The binder covered a patch on a head decoration protein from Rhizobiaceae, made up of two helical stretches and nearby loops. Small alanines lay there among acidic side chains and lysines, offering both shallow nonpolar surface and partners for polar contacts.

Target sequence: MVYTAPKLAGNFVLVEVHEILSRDEYTLKQDAAEYKVGTLVISEYATGAKTGKYVRATQTLVDAEAGADFAVVFDNVDASAADTKAAVFHQLGVVKGANLVLDASITVAETKALLAKQTIKVL

The binder was an antibody Fv, with residues numbered sequentially along each chain rather than by an antibody scheme.

Starting design: VH: QVQLQQPGAELVKPGASVKLSCKASGYTFTDYPIHWVKQRPGHGLEWIGEIFPKYGKTNYNEKIQKKATLTADKSSSTAFMQLSSLTSEDSAVYYCARGLSGRSLDVWGAGTTVTVSS VL: DILLTQSPAILSVSPGERVSFSCRASQSILLYLHWYQQRTNGSPRLLIKYAEILQSGIPSRFSGSGSGTDFTLSINSVESEDIANYYCQQGYSLPVTFGSGTKLEIK

Structure prediction before any mutation:
Amino acid sequence: MVYTAPKLAGNFVLVEVHEILSRDEYTLKQDAAEYKVGTLVISEYATGAKTGKYVRATQTLVDAEAGADFAVVFDNVDASAADTKAAVFHQLGVVKGANLVLDASITVAETKALLAKQTIKVL
Amino acid sequence: QVQLQQPGAELVKPGASVKLSCKASGYTFTDYPIHWVKQRPGHGLEWIGEIFPKYGKTNYNEKIQKKATLTADKSSSTAFMQLSSLTSEDSAVYYCARGLSGRSLDVWGAGTTVTVSS
Amino acid sequence: DILLTQSPAILSVSPGERVSFSCRASQSILLYLHWYQQRTNGSPRLLIKYAEILQSGIPSRFSGSGSGTDFTLSINSVESEDIANYYCQQGYSLPVTFGSGTKLEIK
């Protein structure tokens, strides 16, 4: 049996300016799969406007909306029953790229540009 | 394979209008914007504008007198640029290109050469 | 508008030499700088997006670097097929703008 230590909340954060500024509470859209710590999420759009909810980022979603914003899920979140409010890291800091949980379509290299607009450096 | 098909050439008279087509294939047309870029001989590349086919939203280069009107037909997966009131300064190659995040332009058409002459 | 200044206008090199293309933005564009190759009578071809990300199908001799205002495209060993014009382009803000280009010639 292979034992894997649990991932800790915020394990991707190397630097944050201040938790009140760098963190916020976002609504994660209902999903059967758990949002793991480090998951990159993107603002959801419907009819050309943000819905106020966040979904797992994919390359297709990233390419579709120039005005989309991003966040990184701070702790594991079970949203299987409903849309769920959760702590996220969304600005003003430094994150460890190796600890990000990315859809297979998105590379760590691309996240450097995506997160730079929110004053997040990816190392 | 992602492709953008453009007609090769258009010969038009000064003062006339022309409508250039850009037919997309190999991807979901409504998921990505189409950009239009002008290139005159001896001049570099000049961005004209972009259209998001899903809702028809457009952005134009506001530093250039607006000569272009961008439209898209979702049923034929075709983007269009109409150029009006043509002068010799409008003689150029006009490219369409697919936009990705960061407004990188990953696939380009072969370009349509517009020649404005009397 | 964000002005992109490319230098030099012409690069003349021998096959096998390393060459670098410079692009300077008039204000910070973060990493939102893309590089294109255009051969004579051809369409532009995306080489590098986001300053450093090499596109699929582009030879590994091409690389990009930089952030903010200063960007570099490099070819570590120039081949005859690399004869072309090279353009940088910013996608940070509208209007999208291109540099004036650098022509690569082989001696």

All structures and binding outcomes here came from computed models of the interface, not from measurements. Each trial applied swaps to the reference, the best design up to that point, and was judged against it.

At the start, heavy-chain CDR-H3 lay against the target's Val62 and Asp63, and heavy-chain Tyr55 reached the target loop at Thr47 and Gly48. The light chain covered the target helix from Ala109 to Lys117.

## Trial 1: Light-chain framework and CDR-L3

Light-chain K49Q + Y92A made predicted affinity fall sharply. Light-chain Lys49, a framework residue, had grazed the target's Gln59 and Glu110, while light-chain Tyr92 had rested against the target's Lys117. The variant could not be placed on the target with confidence. Losing a positive charge near a glutamate or losing most of a packing side chain could each have been responsible. The starting design remained the reference.

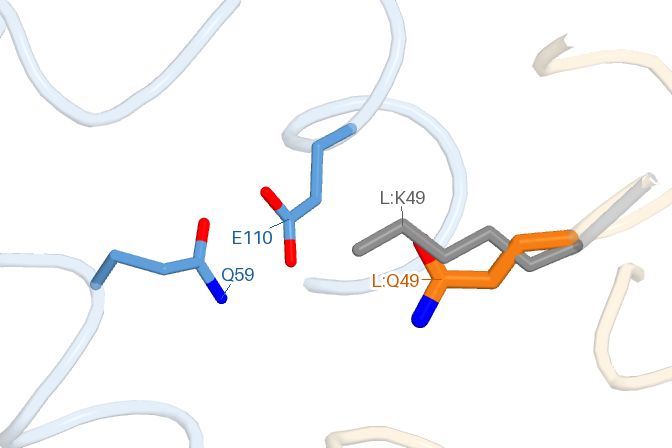
Light-chain K49Q, laid onto the earlier pose near target Gln59 and Glu110, with the old side chain in gray, the new one in orange and target residues in blue. In every panel, a dashed line is a polar contact in that particular model; the text goes by what most predictions agree on, which may be fewer bonds.

## Trial 2: CDR-H1 and CDR-L1

With heavy-chain D31N + light-chain Y32N, predicted affinity stayed about level. Heavy-chain Asp31 had only brushed the target's Thr60 and Ala64, whereas asparagine packed against Thr60. Light-chain Tyr32 had hydrogen-bonded to the target's Ala113 backbone and packed on Ala113 and Lys117; the shorter asparagine merely skimmed Lys117. A gain on one chain may have offset a loss on the other, or neither mattered much. The swaps were not kept.

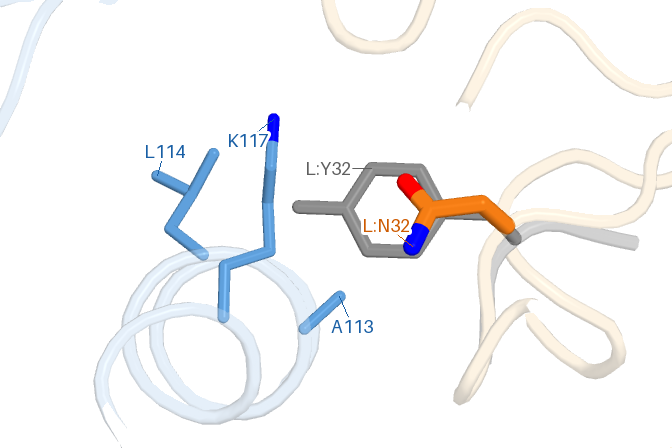
Light-chain Y32N beside target Ala113, Leu114 and Lys117.

## Trial 3: CDR-H3 and CDR-L1

Heavy-chain S101W + R103K and light-chain L31M + Y32F brought a large decrease in predicted affinity. Heavy-chain Ser101 had hydrogen-bonded through its hydroxyl to the target's Asp63 and Glu110. Tryptophan kept the backbone bond to Asp63 and reached the target's Ala66, Phe70 and Leu114, but lost the side-chain bonds. Light-chain Phe32 packed as tyrosine had, without a hydroxyl for the target's Ala113 backbone.

Heavy-chain Lys103 and light-chain Met31 reproduced the old contacts, and light-chain Tyr92 gained a backbone bond to the target's Lys117. The added nonpolar contact apparently could not repay the lost polar bonds, and the variant was dropped.

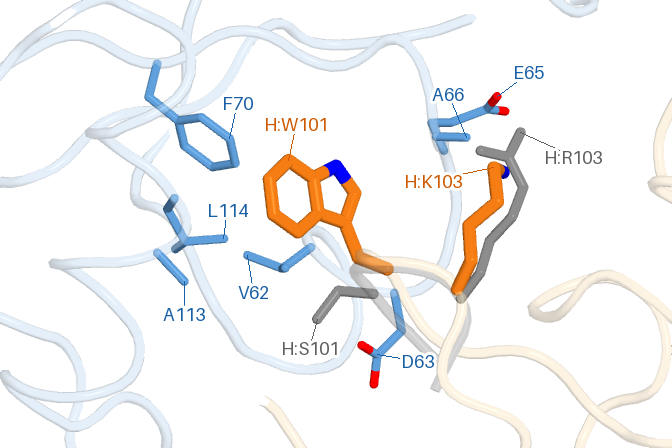
Heavy-chain S101W + R103K near target Val62, Asp63, Ala66, Phe70 and Leu114.

## Trial 4: CDR-H3 and CDR-L1

Predicted affinity fell with heavy-chain S101N + R103Q and light-chain L30T + L31F. Heavy-chain Asn101 bonded to the backbone of the target's Val62 and Glu65 in place of Asp63 and Glu110, suggesting that polarity alone did not reproduce serine's fit. Heavy-chain Gln103, like arginine, hardly reached the target's Ala66. Light-chain Thr30 kept contact with the target's Ala116 but lost Lys117, while light-chain Phe31 extended its packing to Ala116. No swap could be blamed alone, and none was kept.

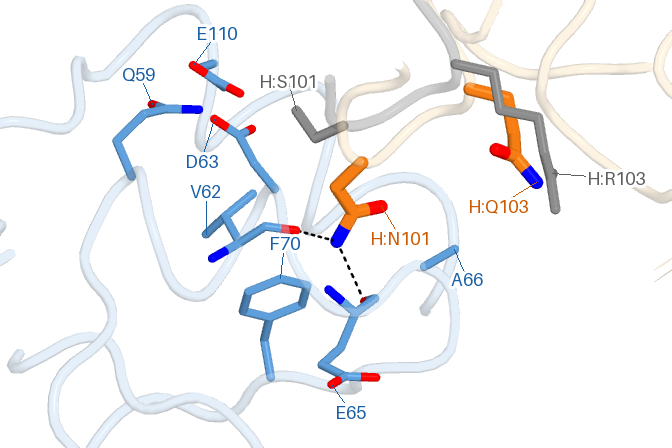
Heavy-chain S101N + R103Q near target Val62, Asp63, Glu65, Ala66 and Glu110.

## Trial 5: Aromatic positions on both chains

Combining heavy-chain F52E with light-chain Y32E + K49H + Y50R caused a steep fall in predicted affinity. No reliable pose emerged, so only the old contacts offered clues. Heavy-chain Phe52 had grazed the target's Ala64, and light-chain Tyr32 and Tyr50 had both lain against the target's Ala113. Charged side chains are probably poor substitutes for rings over such a small nonpolar residue. Light-chain His49 would also carry less charge than lysine near the target's Glu110. The reference stood.

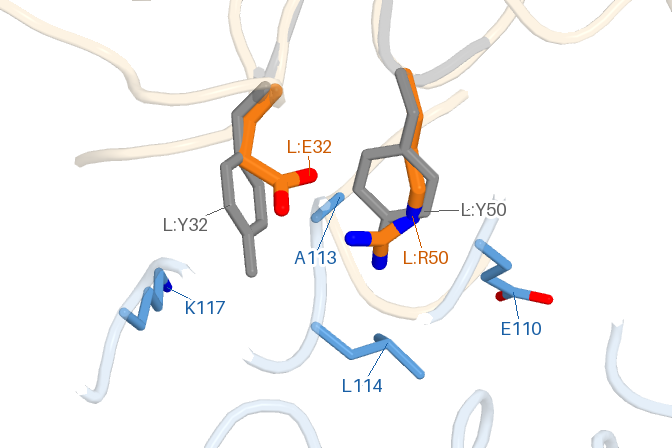
Light-chain Y50R + Y32E, laid onto the earlier pose by target Glu110, Ala113, Leu114 and Lys117.

## Trial 6: The rim of the interface

Under heavy-chain D31N + T58A + R103L and light-chain Q55M, predicted affinity rose. Heavy-chain Asn31 brushed the target's Thr60 and Ala64 just as aspartate had, and heavy-chain Leu103 lost arginine's faint contact with the target's Ala66. Heavy-chain position 58 and light-chain position 55 had no stable contact before or after.

Elsewhere, light-chain Tyr92 gained a backbone bond to the target's Lys117. Heavy-chain Tyr55 lost its bond to the target's Thr47, and light-chain Glu52 its salt bridge to the target's Lys112. These contacts did not explain the gain. All four swaps entered the new reference.

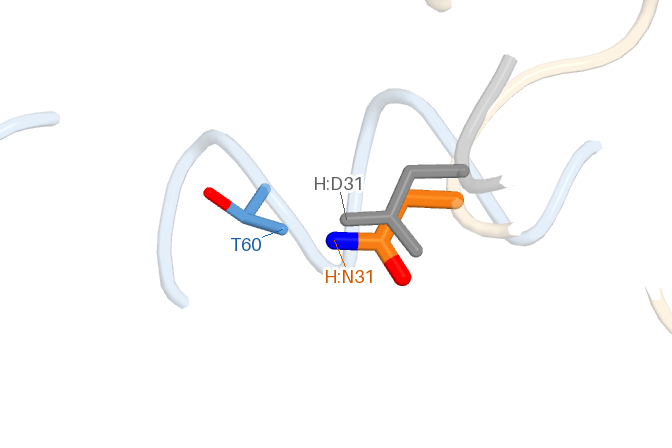
Heavy-chain D31N next to target Thr60.

## Trial 7: CDR-H2 and CDR-L3

Heavy-chain F52I + light-chain G91N decreased predicted affinity greatly. The old residues had lightly touched the target's Ala64 and Lys117, respectively, and neither replacement held a contact. Heavy-chain Ser101 lost its side-chain bonds to the target's Asp63 and Glu110, bonding instead to the backbone of Val62 and Asp63. The swaps may therefore have acted indirectly, perhaps because a side chain at the former glycine crowded neighbouring loops. Both were discarded.

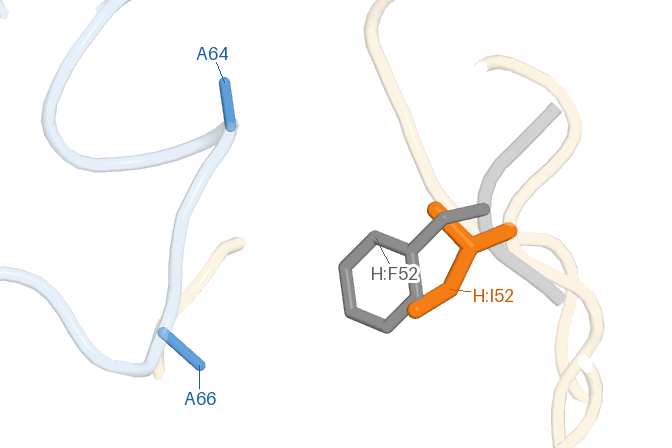
Heavy-chain F52I near target Ala64 and Ala66.

## Trial 8: CDR-H3 and CDR-L1

Predicted affinity was essentially unchanged by heavy-chain L100R + light-chain Y32W. Heavy-chain Arg100 packed on the target's Asp63 as leucine had and added a salt bridge, but heavy-chain Ser101 lost its side-chain bond to that aspartate. One polar partner may simply have displaced another. Light-chain Trp32, also a hydrogen-bond donor, preserved the bond to the target's Ala113 backbone and the packing on Lys117, while trading packing on Ala113 for Leu114. The reference did not change.

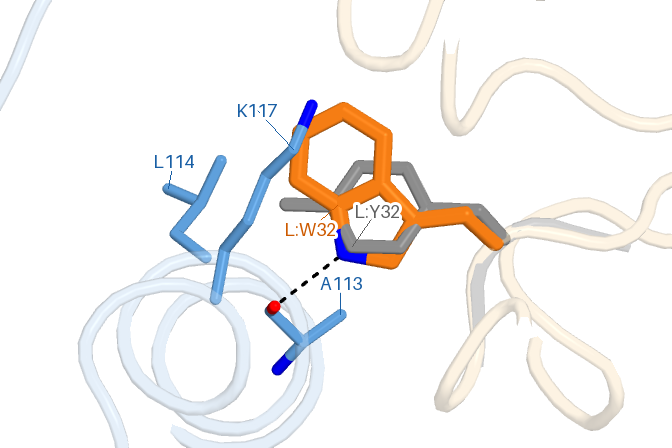
Light-chain Y32W against target Ala113, Leu114 and Lys117.

## Trial 9: Heavy-chain loops and light-chain framework

After heavy-chain P33Y + Y55V + S101W and light-chain K49N, predicted affinity fell a long way. The binding pose became uncertain. The swaps removed the heavy-chain Ser101 hydroxyl, the heavy-chain Tyr55 ring that covered the target's Thr47 and Gly48, and light-chain Lys49, which in this reference formed a salt bridge with the target's Glu110. They also put a bulky ring where heavy-chain Pro33 had skimmed the target's Asp63. Any of these could have contributed, and none went forward.

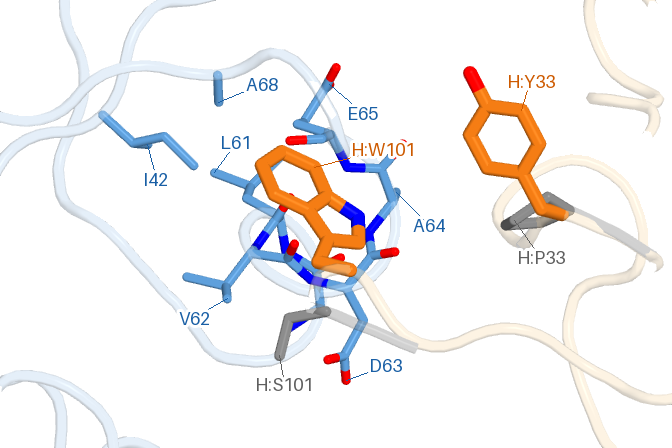
Heavy-chain S101W + P33Y, laid onto the earlier pose around target Val62, Asp63, Ala64 and Glu65.

## Trial 10: CDR-H3 and CDR-L2

Heavy-chain S101Q + light-chain Y50I produced a marked decrease in predicted affinity, with no dependable pose. Both old residues had contacted the target's Glu110, serine by a hydrogen bond and tyrosine by packing that extended to Ala113. Glutamine was perhaps too long for serine's place, and branched isoleucine may have covered the helix less well than a flat ring. The pair was set aside.

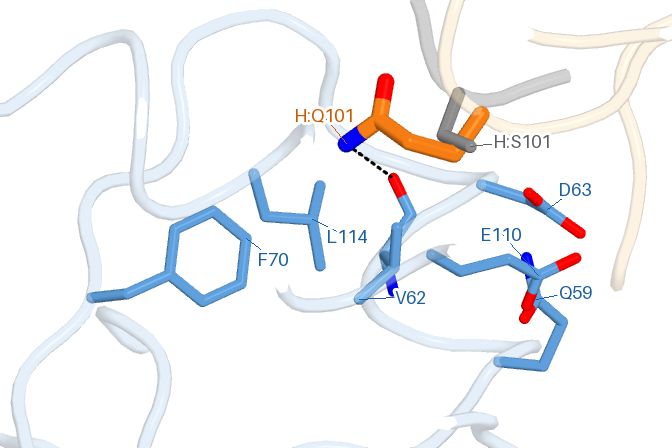
Heavy-chain S101Q among target Val62, Asp63, Phe70, Glu110 and Leu114.

## Trial 11: Neighbours in CDR-L1

A sharp fall in predicted affinity followed light-chain L31V + Y32N. Light-chain Leu31 had packed on the target's Lys112 and Ala113, and light-chain Tyr32 on Ala113 and Lys117; the variant had no trustworthy pose. Since Y32N had been tolerated in trial 2, the cause may have been valine, or the shortening of both neighbours at once, although the background also differed. The reference was retained.

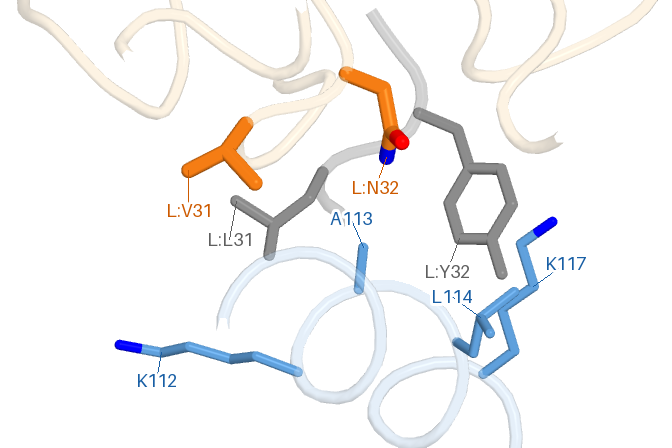
Light-chain Y32N + L31V by target Lys112, Ala113, Leu114 and Lys117.

## Trial 12: CDR-H1 and CDR-H3

With heavy-chain P33D + S101W, predicted affinity decreased steeply. Heavy-chain Trp101 packed on the target's Val62, Ala66, Phe70, Ala113 and Leu114 and bonded to the Ala66 backbone, but serine's bonds to Asp63 and Glu110 were gone. Heavy-chain Asp33 only grazed the target's Ala66 and brought negative charge toward an acidic stretch. As in trial 3, broader packing appeared to be a poor trade, and the swaps were dropped.

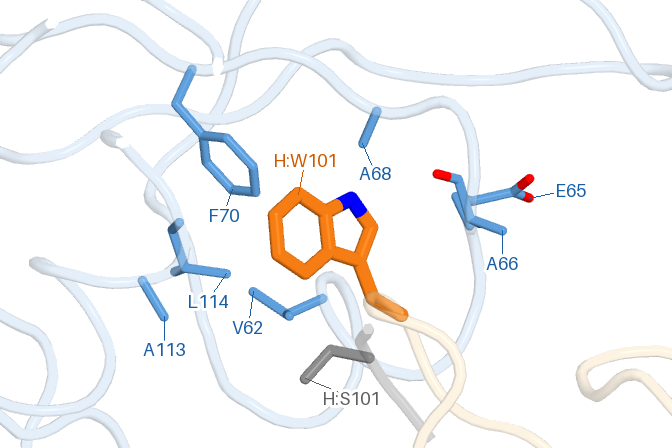
Heavy-chain S101W among target Val62, Ala66, Phe70, Ala113 and Leu114.

## Trial 13: CDR-H1 and CDR-L3

Heavy-chain P33R + light-chain Y92L increased predicted affinity. Where proline had scarcely met the target's Asp63, heavy-chain Arg33 hydrogen-bonded to the target's Ala64 backbone, and heavy-chain Phe52 now packed on Ala64. A long, positive donor plausibly suited this acidic stretch. Light-chain Leu92 lost tyrosine's backbone bond to the target's Lys117 but kept the packing, so a ring seemed unnecessary there. The two swaps, whose effects were not separated, formed the new reference.

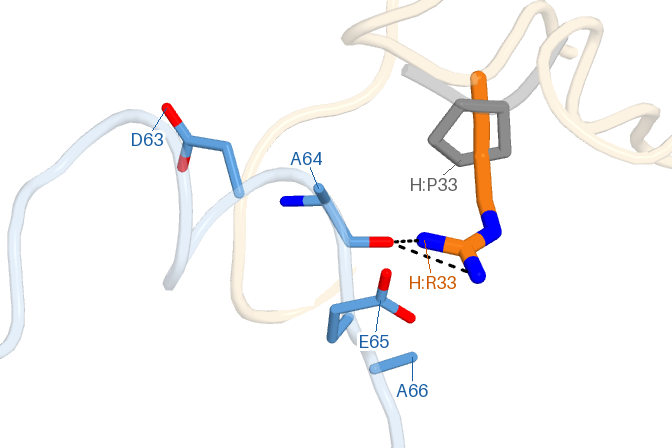
Heavy-chain P33R beside target Asp63, Ala64, Glu65 and Ala66.

## Trial 14: CDR-H2 and CDR-H3

Predicted affinity rose with heavy-chain K57S + D106G. Neither position held a stable target contact before or after. Elsewhere, heavy-chain Tyr55 regained its bond to the target's Thr47 backbone, and heavy-chain Leu103 settled on the target's Ala66. Heavy-chain Phe52 lost its packing on the target's Ala64, and heavy-chain Ser101 its side-chain bond to the target's Asp63. The loops may have shifted, but the contacts gave no clear cause. Both swaps were kept.

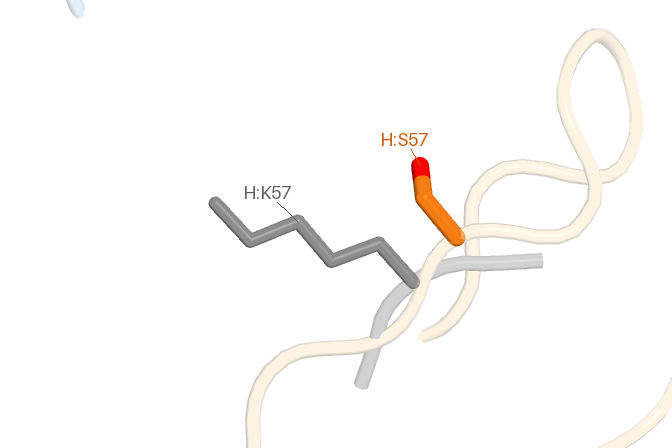
Heavy-chain K57S, with no target residue near enough to be drawn.

## The resulting design

The trial 14 variant was the best overall, with a confidently modelled interface and a predicted affinity far above the start. It carried heavy-chain D31N + P33R + K57S + T58A + R103L + D106G and light-chain Q55M + Y92L.

Final design: VH: QVQLQQPGAELVKPGASVKLSCKASGYTFTNYRIHWVKQRPGHGLEWIGEIFPKYGSANYNEKIQKKATLTADKSSSTAFMQLSSLTSEDSAVYYCARGLSGLSLGVWGAGTTVTVSS VL: DILLTQSPAILSVSPGERVSFSCRASQSILLYLHWYQQRTNGSPRLLIKYAEILMSGIPSRFSGSGSGTDFTLSINSVESEDIANYYCQQGLSLPVTFGSGTKLEIK

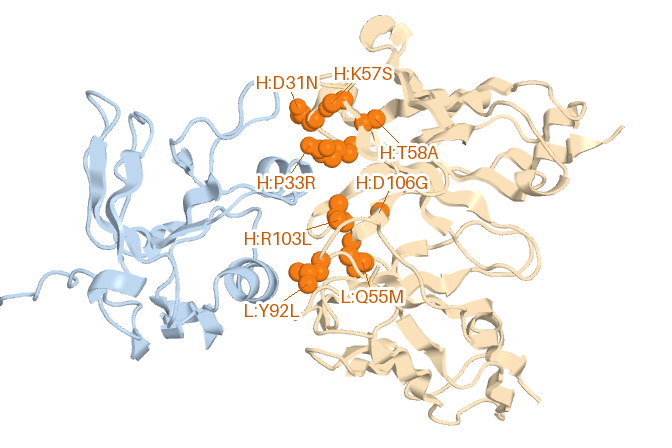
The whole final complex, with the target in pale blue, the binder in pale orange and side chains that differ from the start as orange spheres.

## What the target wants

Around the target's Val62 to Ala66, the predictions favored a small hydroxyl side chain at heavy-chain position 101. In the final model, this serine bonded to the target's Glu110 and, through its backbone, to Asp63. Heavy-chain Tyr32 and Leu100 packed on the target's Asp63, and heavy-chain Leu103 on Ala66. Heavy-chain Arg33 supplied a long, positive side chain that bonded to the target's Ala64 backbone and formed a salt bridge with Glu65. Heavy-chain Tyr55 covered the target's Thr47 and Gly48.

Along the target's Ala109 to Lys117 helix, the predictions favored nonpolar and aromatic cover from light-chain Leu30, Leu31, Tyr32, Tyr50, Ile53 and Leu92, with tryptophan apparently tolerated at position 32. Complementary charges flanked this patch: light-chain Lys49 paired with the target's Glu110, and light-chain Glu52 with the target's Lys112.

The predictions disfavored variants that enlarged heavy-chain Ser101, replaced heavy-chain Phe52 or light-chain Lys49 or Tyr50, or shortened light-chain Leu31 and Tyr32 together. Because swaps always came in groups, these cautions were inferences. The predicted gains came from leaving those residues in place and varying positions around them.